Researcher: The target is plethodontid modulating factor, from Plethodontinae.

Target sequence: MRSTALLIVLVALFSTGEALRCYELDGTIVECEPGNDDICMYFNDGAEEFRRCGMRGECEDIDAIMKTDSTTFQCCSDDLCNA

Starting nanobody, numbered sequentially along the chain: QVQLVESGGGSVQPGGSLRLSCVVSGYTISELRMGWFRQVPGKGLEWVSGINAGNGNAYYADSVKGRFTISQDNAKNTVYLQMNSLKPEDTAMYYCAALEIHRYDYDLTLYWGKGTQVTVSS

Predicted structure:
Amino acid sequence: MRSTALLIVLVALFSTGEALRCYELDGTIVECEPGNDDICMYFNDGAEEFRRCGMRGECEDIDAIMKTDSTTFQCCSDDLCNA
Amino acid sequence: QVQLVESGGGSVQPGGSLRLSCVVSGYTISELRMGWFRQVPGKGLEWVSGINAGNGNAYYADSVKGRFTISQDNAKNTVYLQMNSLKPEDTAMYYCAALEIHRYDYDLTLYWGKGTQVTVSS
Repeated sequence: MRSTALLIVLVALFSTGEALRCYELDGTIVECEPGNDDICMYFNDGAEEFRRCGMRGECEDIDAIMKTDSTTFQCCSDDLCNA
Repeated sequence: QVQLVESGGGSVQPGGSLRLSCVVSGYTISELRMGWFRQVPGKGLEWVSGINAGNGNAYYADSVKGRFTISQDNAKNTVYLQMNSLKPEDTAMYYCAALEIHRYDYDLTLYWGKGTQVTVSS
């Protein structure tokens, strides 16, 4: 009989200490998952607003397209940096 | 799948005008952030103009400001670049690009068209 609770605890224990954390728009703090943990992001172009974890390639793509002062856009790599 | 098809390029004399079109399929442009880029052979890609198709805000490189106008037609799912007062240095391959914004997705996607040639010469 496999215990779902035991598997969840073991996964949590292996996900230790060094994972990047980011704010979500509502102030919730999330631990970024592997594969989506390069940066924290804040984005607001007047039509869309969000905070989340992300990848450095996303930052480059946004920067390439959104060359304007009216877009508030931040990519940062320090823990909880997208406040 | 999102696809971008540019058209409207061609040859024109200095001082002339051309209108480029970028027809988008597979997604609604109001959810995209769109731009025009250009490339002269042997040089890097240069950003020309952008539009947030969700709110209609338009932006321009200093080198084209006052001469080029980006616009959209949501009914035709199309973005345009009206190019007036063309100069020989505007000669380039022009590419349309689109960025799909996802507030909850982990993977933004940048799409490119195949390009349309603009040649300005006497």

Modeller: Every structure and binding outcome here comes from computation, not from experiment.

Researcher: Take R to Y at position 33, in the binder's CDR1. The arginine forms a salt bridge with target D45 and rests against M66. Should I worry about binding?

Modeller: Yes, binding is predicted to worsen, so the starting design remains the current lead. The mutant has no reliable placement on the target. Tyrosine cannot pair with D45 by charge, which is a likely cause.

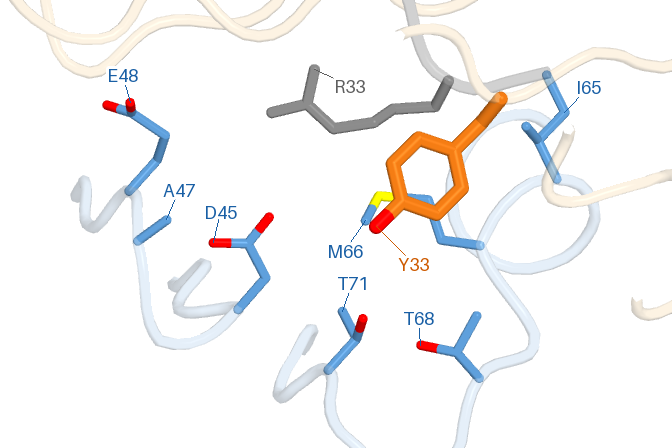
R to Y at position 33 near target D45 and M66, with the old side chain gray, the new one orange and target residues blue. Throughout, dashed lines are the polar contacts of just the one model drawn; the text goes by what most predictions agree on, which may be fewer bonds.

Researcher: Y106 in CDR3 lies against target N36. How does Y to V at position 106 rank against the current lead?

Modeller: They look equivalent in the predictions, and the tyrosine stays. Valine still reaches N36, so that contact apparently needs no aromatic ring.

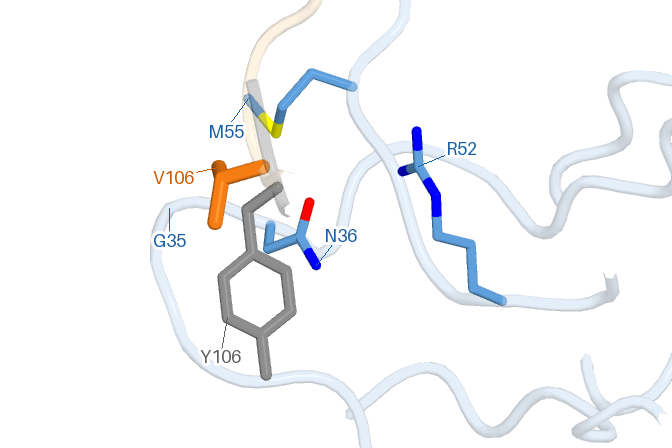
Y to V at position 106, with target N36 and R52.

Researcher: D107 in CDR3 only grazes target E58. Does D to Q at position 107 hurt binding?

Modeller: No, it is predicted to help, and this mutant becomes the current lead. Glutamine itself just brushes target R52 and E58, but other contacts change. Binder Y106 now lies against F50 and makes a backbone hydrogen bond to R52. Binder R103 loses its E48 salt bridge and its F50 contact, and L99 leaves D61. The benefit may come from the loop settling differently.

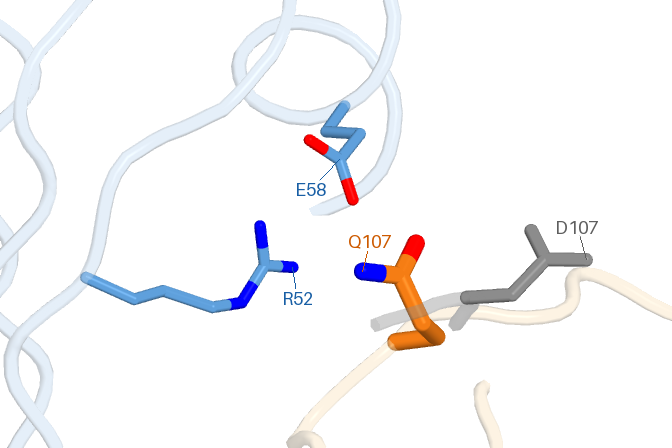
D to Q at position 107 near target R52 and E58, with the old binder superimposed on the new pose.

Researcher: L99 in CDR3 sits against I62 and I65 on a target helix. How would L to R at position 99 change engagement?

Modeller: Predicted engagement weakens sharply, with no dependable pose, so leucine stays. The isoleucines offer a nonpolar surface, and burying a charge against it is probably costly.

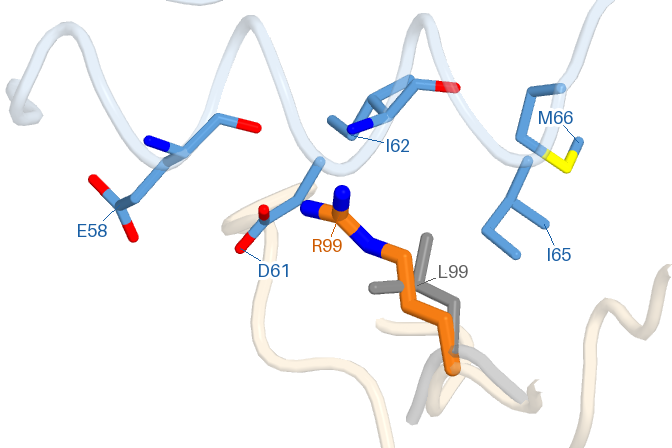
L to R at position 99, with the mutant superimposed on the earlier pose near target I62 and I65.

Researcher: N57 in CDR2 has only a faint contact with target S70. Could N to T at position 57 spoil binding?

Modeller: It seems to leave predicted binding alone, and it isn't kept. Threonine makes no consistent contact. Binder N55 loses its hydrogen bond to the D45 backbone and L99 slips off I62, without apparent cost. Position 57 looks peripheral.

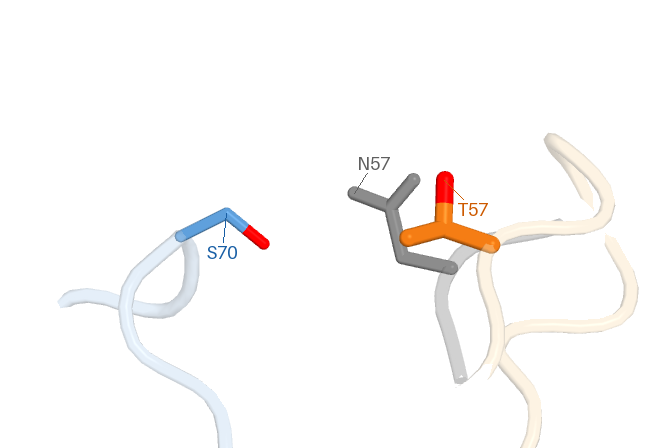
N to T at position 57, with target S70.

Researcher: Back to binder R33, with its D45 salt bridge and M66 contact. Which binds more strongly, R to V at position 33 or the current lead?

Modeller: The current lead, by a wide predicted margin, so it stays. As with tyrosine, no convincing pose emerges. Both replacements remove the positive charge, and valine also lacks the reach to cover M66, which may explain its larger loss.

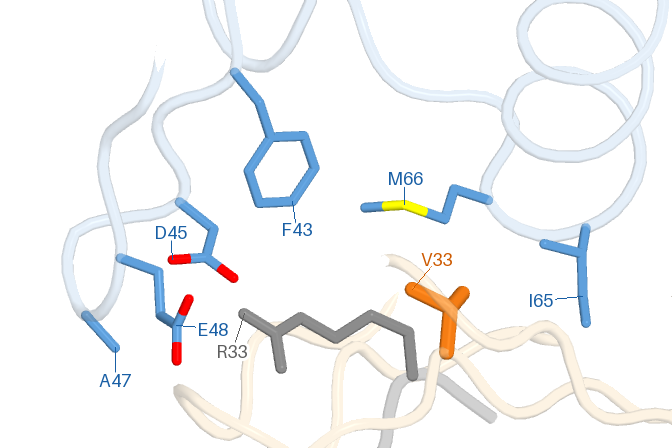
R to V at position 33, with target D45 and M66.

Researcher: Binder Q107 lightly touches target R52 and E58. Is Q to E at position 107 harmful?

Modeller: No, predicted binding is essentially unchanged, and glutamine stays. Glutamate keeps only the light touch on R52. Since an acid is tolerated, the earlier gain probably owes more to side-chain length or loop shape than to removing a charge.

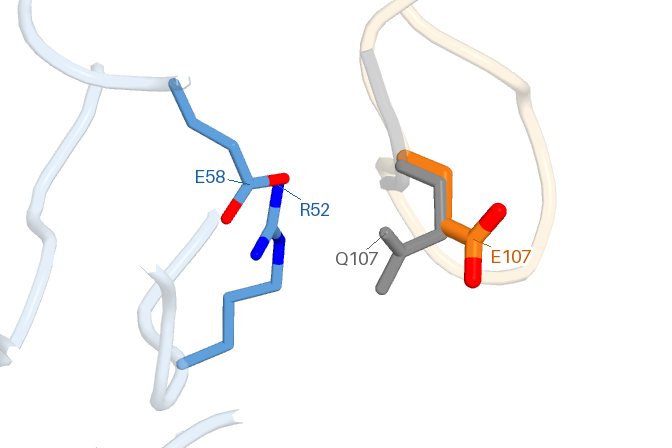
Q to E at position 107, with target R52 and E58.

Researcher: What does L to W at position 99 do to engagement, given that the leucine covers target I62 and I65?

Modeller: It weakens it in the model, and isn't adopted. Tryptophan contacts I65 and M66 but leaves I62. Binder W47 loses K67, and N52 and N55 lose their hydrogen bonds to D45. The large ring may nudge the binder out of position. Together with the arginine result, this suggests a site suited to a medium-sized nonpolar residue.

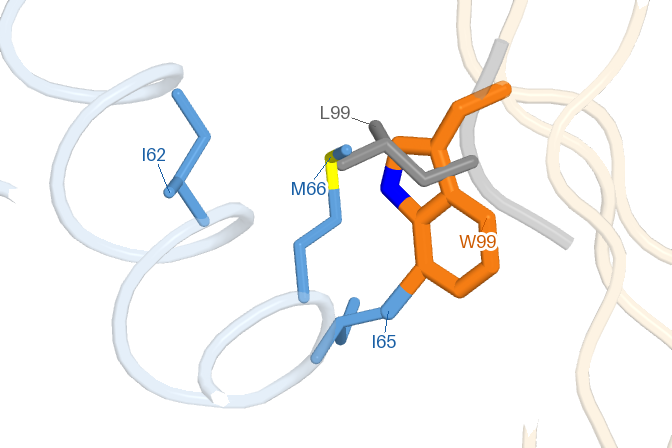
L to W at position 99, with target I62, I65 and M66.

Researcher: Binder A58 in CDR2 makes no consistent contact with the target. Is A to T at position 58 cause for concern?

Modeller: No, it is expected to enhance binding, and this mutant becomes the current lead. Threonine doesn't hold a contact either, and neighbouring Y59 loses its hydrogen bond to target S70. The contacts don't explain the gain.

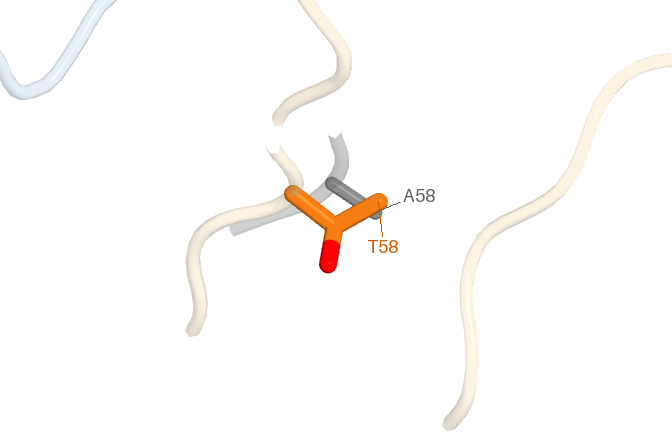
A to T at position 58, with no target residue close enough to show.

Researcher: With T58 in place, how does Q to D at position 107 compare with the current lead? The glutamine skims target R52 and E58.

Modeller: The current lead is predicted to bind far more strongly, so Q107 stays. Aspartate only grazes E58. Binder Y106 gives up F50 and its backbone bond to R52 and returns to N36, while D105 and L108 regain backbone bonds to R52 and E58, respectively. CDR3 thus resembles its starting arrangement. Glutamate carries the same charge without the penalty, so aspartate's shorter side chain is the likelier problem.

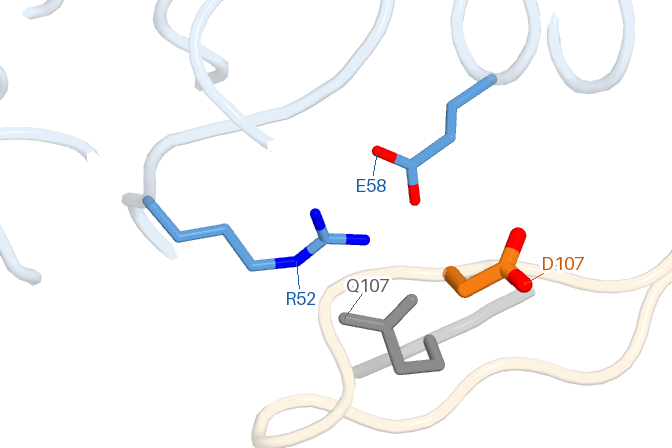
Q to D at position 107, with target R52 and E58.

Researcher: L108 in CDR3 nestles against target E58 and I62. Does L to Y at position 108 hurt?

Modeller: Yes, it hurts predicted binding, and leucine is retained. Tyrosine keeps those neighbours, adds contact and a hydrogen bond with D61, and binder L99 gains M66. Those additions don't account for a loss. Perhaps the rigid ring fits the helix less well.

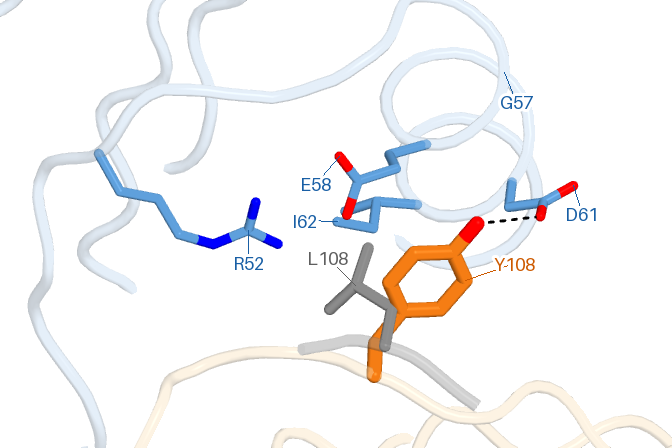
L to Y at position 108, with target E58, D61 and I62.

Researcher: Y59 in CDR2 now only brushes target K67. How would Y to K at position 59 affect engagement?

Modeller: It leaves modelled engagement about the same, so the current lead stands. Lysine donates a hydrogen bond to the K67 backbone. An exposed bond like that competes with water, which may be why it adds little.

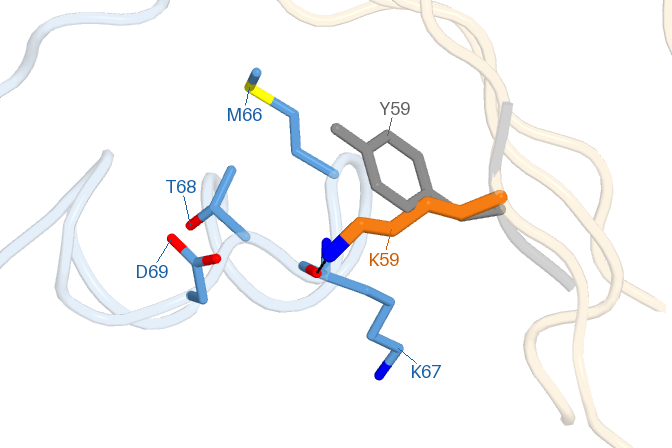
Y to K at position 59, with target K67 and its neighbours M66, T68 and D69.

Researcher: Now pair M to F at position 34, in CDR1, with Y to K at position 59. The old residues lightly touch target I65 and K67, respectively. Should I fear for binding?

Modeller: No, predicted binding holds about level, and neither substitution is kept. Binder F34 only grazes I65, and K59 again bonds to the K67 backbone. The ring apparently finds no useful extra surface.

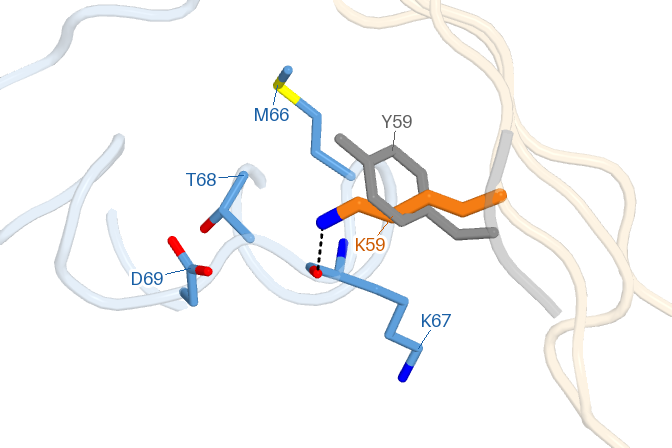
Y to K at position 59 in the mutant that also carries F34, with target K67 and T68.

Researcher: Rank N to K at position 52 plus L to D at position 108 against the current lead. Binder N52, in CDR2, hydrogen-bonds to target D45, and L108 lies against E58 and I62.

Modeller: The current lead is far stronger in the predictions and stays. The mutant's pose shifts. Binder K52 touches D45 and M66 without the hydrogen bond. D108 makes a backbone bond to E58, but leaves I62 and puts its negative charge beside E58 and D61. Elsewhere, binder I101 gains I62, H102 makes a backbone bond to target R52, and R103 replaces Y106 on F50. Charge repulsion and the lost D45 bond are both plausible causes, and this mutant can't separate them.

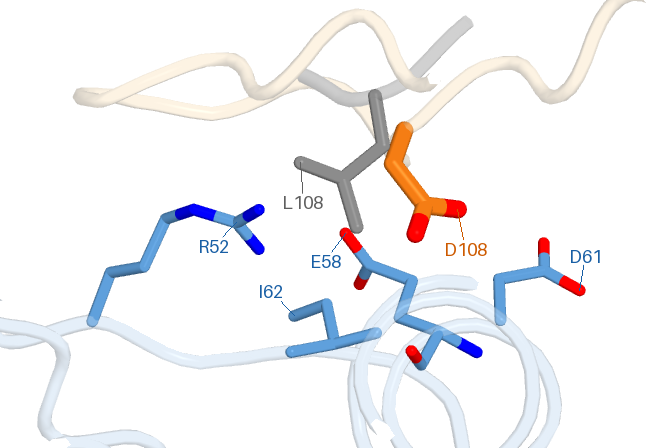
L to D at position 108 in the mutant that also carries K52, with target E58, D61 and I62.

Researcher: Does Y to K at position 59 with Y to H at position 106 impair binding? Y59 skims target K67, while Y106 lies on F50 and makes a backbone bond to R52.

Modeller: No, computed binding is essentially unchanged, and the current lead stays. K59 bonds to the K67 backbone, and H106 preserves the tyrosine's contacts. A smaller ring seems sufficient against F50, and a backbone bond needs no particular side chain.

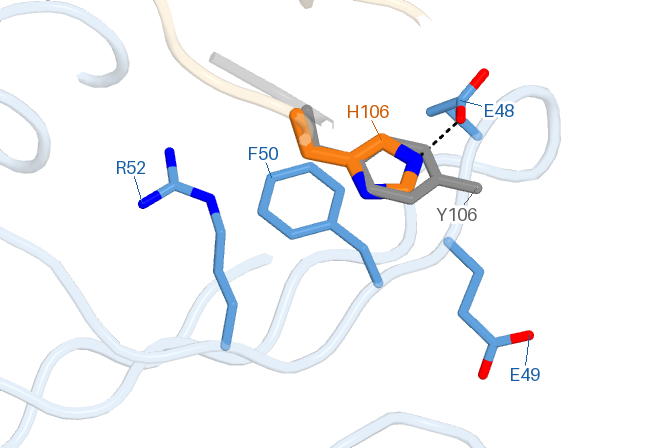
Y to H at position 106 in the mutant that also carries K59, with target F50 and R52.

Researcher: How would G to A at position 54, in CDR2, with Y to K at position 59 change engagement? G54 grazes target A47, and Y59 grazes K67.

Modeller: Predicted engagement strengthens, and this mutant becomes the current lead. A54 still only brushes A47, while K59 bonds to the K67 backbone and now also rests against that residue. K59 alone makes little difference, so A54 appears to tip the balance, at least alongside K59. Alanine is less flexible than glycine and may steady the loop.

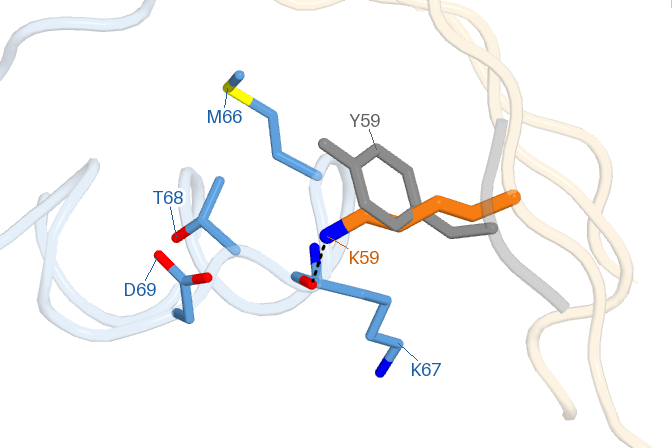
Y to K at position 59 in the mutant that also carries A54, with target K67 and T68.

Researcher: Which design is best overall?

Modeller: The one carrying A54, T58, K59 and Q107. It is predicted to bind far better than the start, with a confidently modelled interface.

Its sequence: QVQLVESGGGSVQPGGSLRLSCVVSGYTISELRMGWFRQVPGKGLEWVSGINAANGNTKYADSVKGRFTISQDNAKNTVYLQMNSLKPEDTAMYYCAALEIHRYDYQLTLYWGKGTQVTVSS

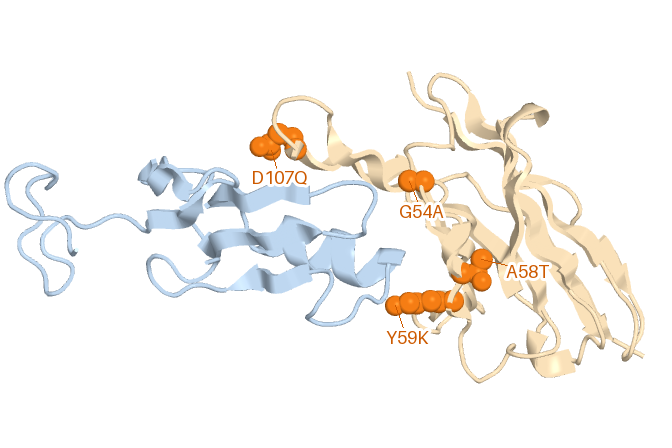
The whole final complex, with the target pale blue, the binder pale orange and side chains that differ from the start as orange spheres.

Researcher: What does this target want from a binder?

Modeller: The predictions favor a long, positive side chain at binder position 33, pairing with target D45 and covering M66. Binder N52 and N55 add hydrogen bonds to that aspartate. The target helix bearing I62 and I65 favors medium-sized nonpolar partners, with leucine preferred at binder positions 99 and 108.

Binder F37 and L110 also cover I65, I101 meets F43 and F50, and W47 meets K67, although no mutant probes those positions. At 106, tyrosine or histidine serves against F50. At 107, the predictions favor glutamine or glutamate. In CDR2 they favor T58, and A54 together with K59, possibly through loop shape.

They argue against replacing R33, putting charge or bulk at 99, tyrosine at 108, aspartate at 107, and combining K52 with an aspartate at 108 beside the target's acidic E58 and D61.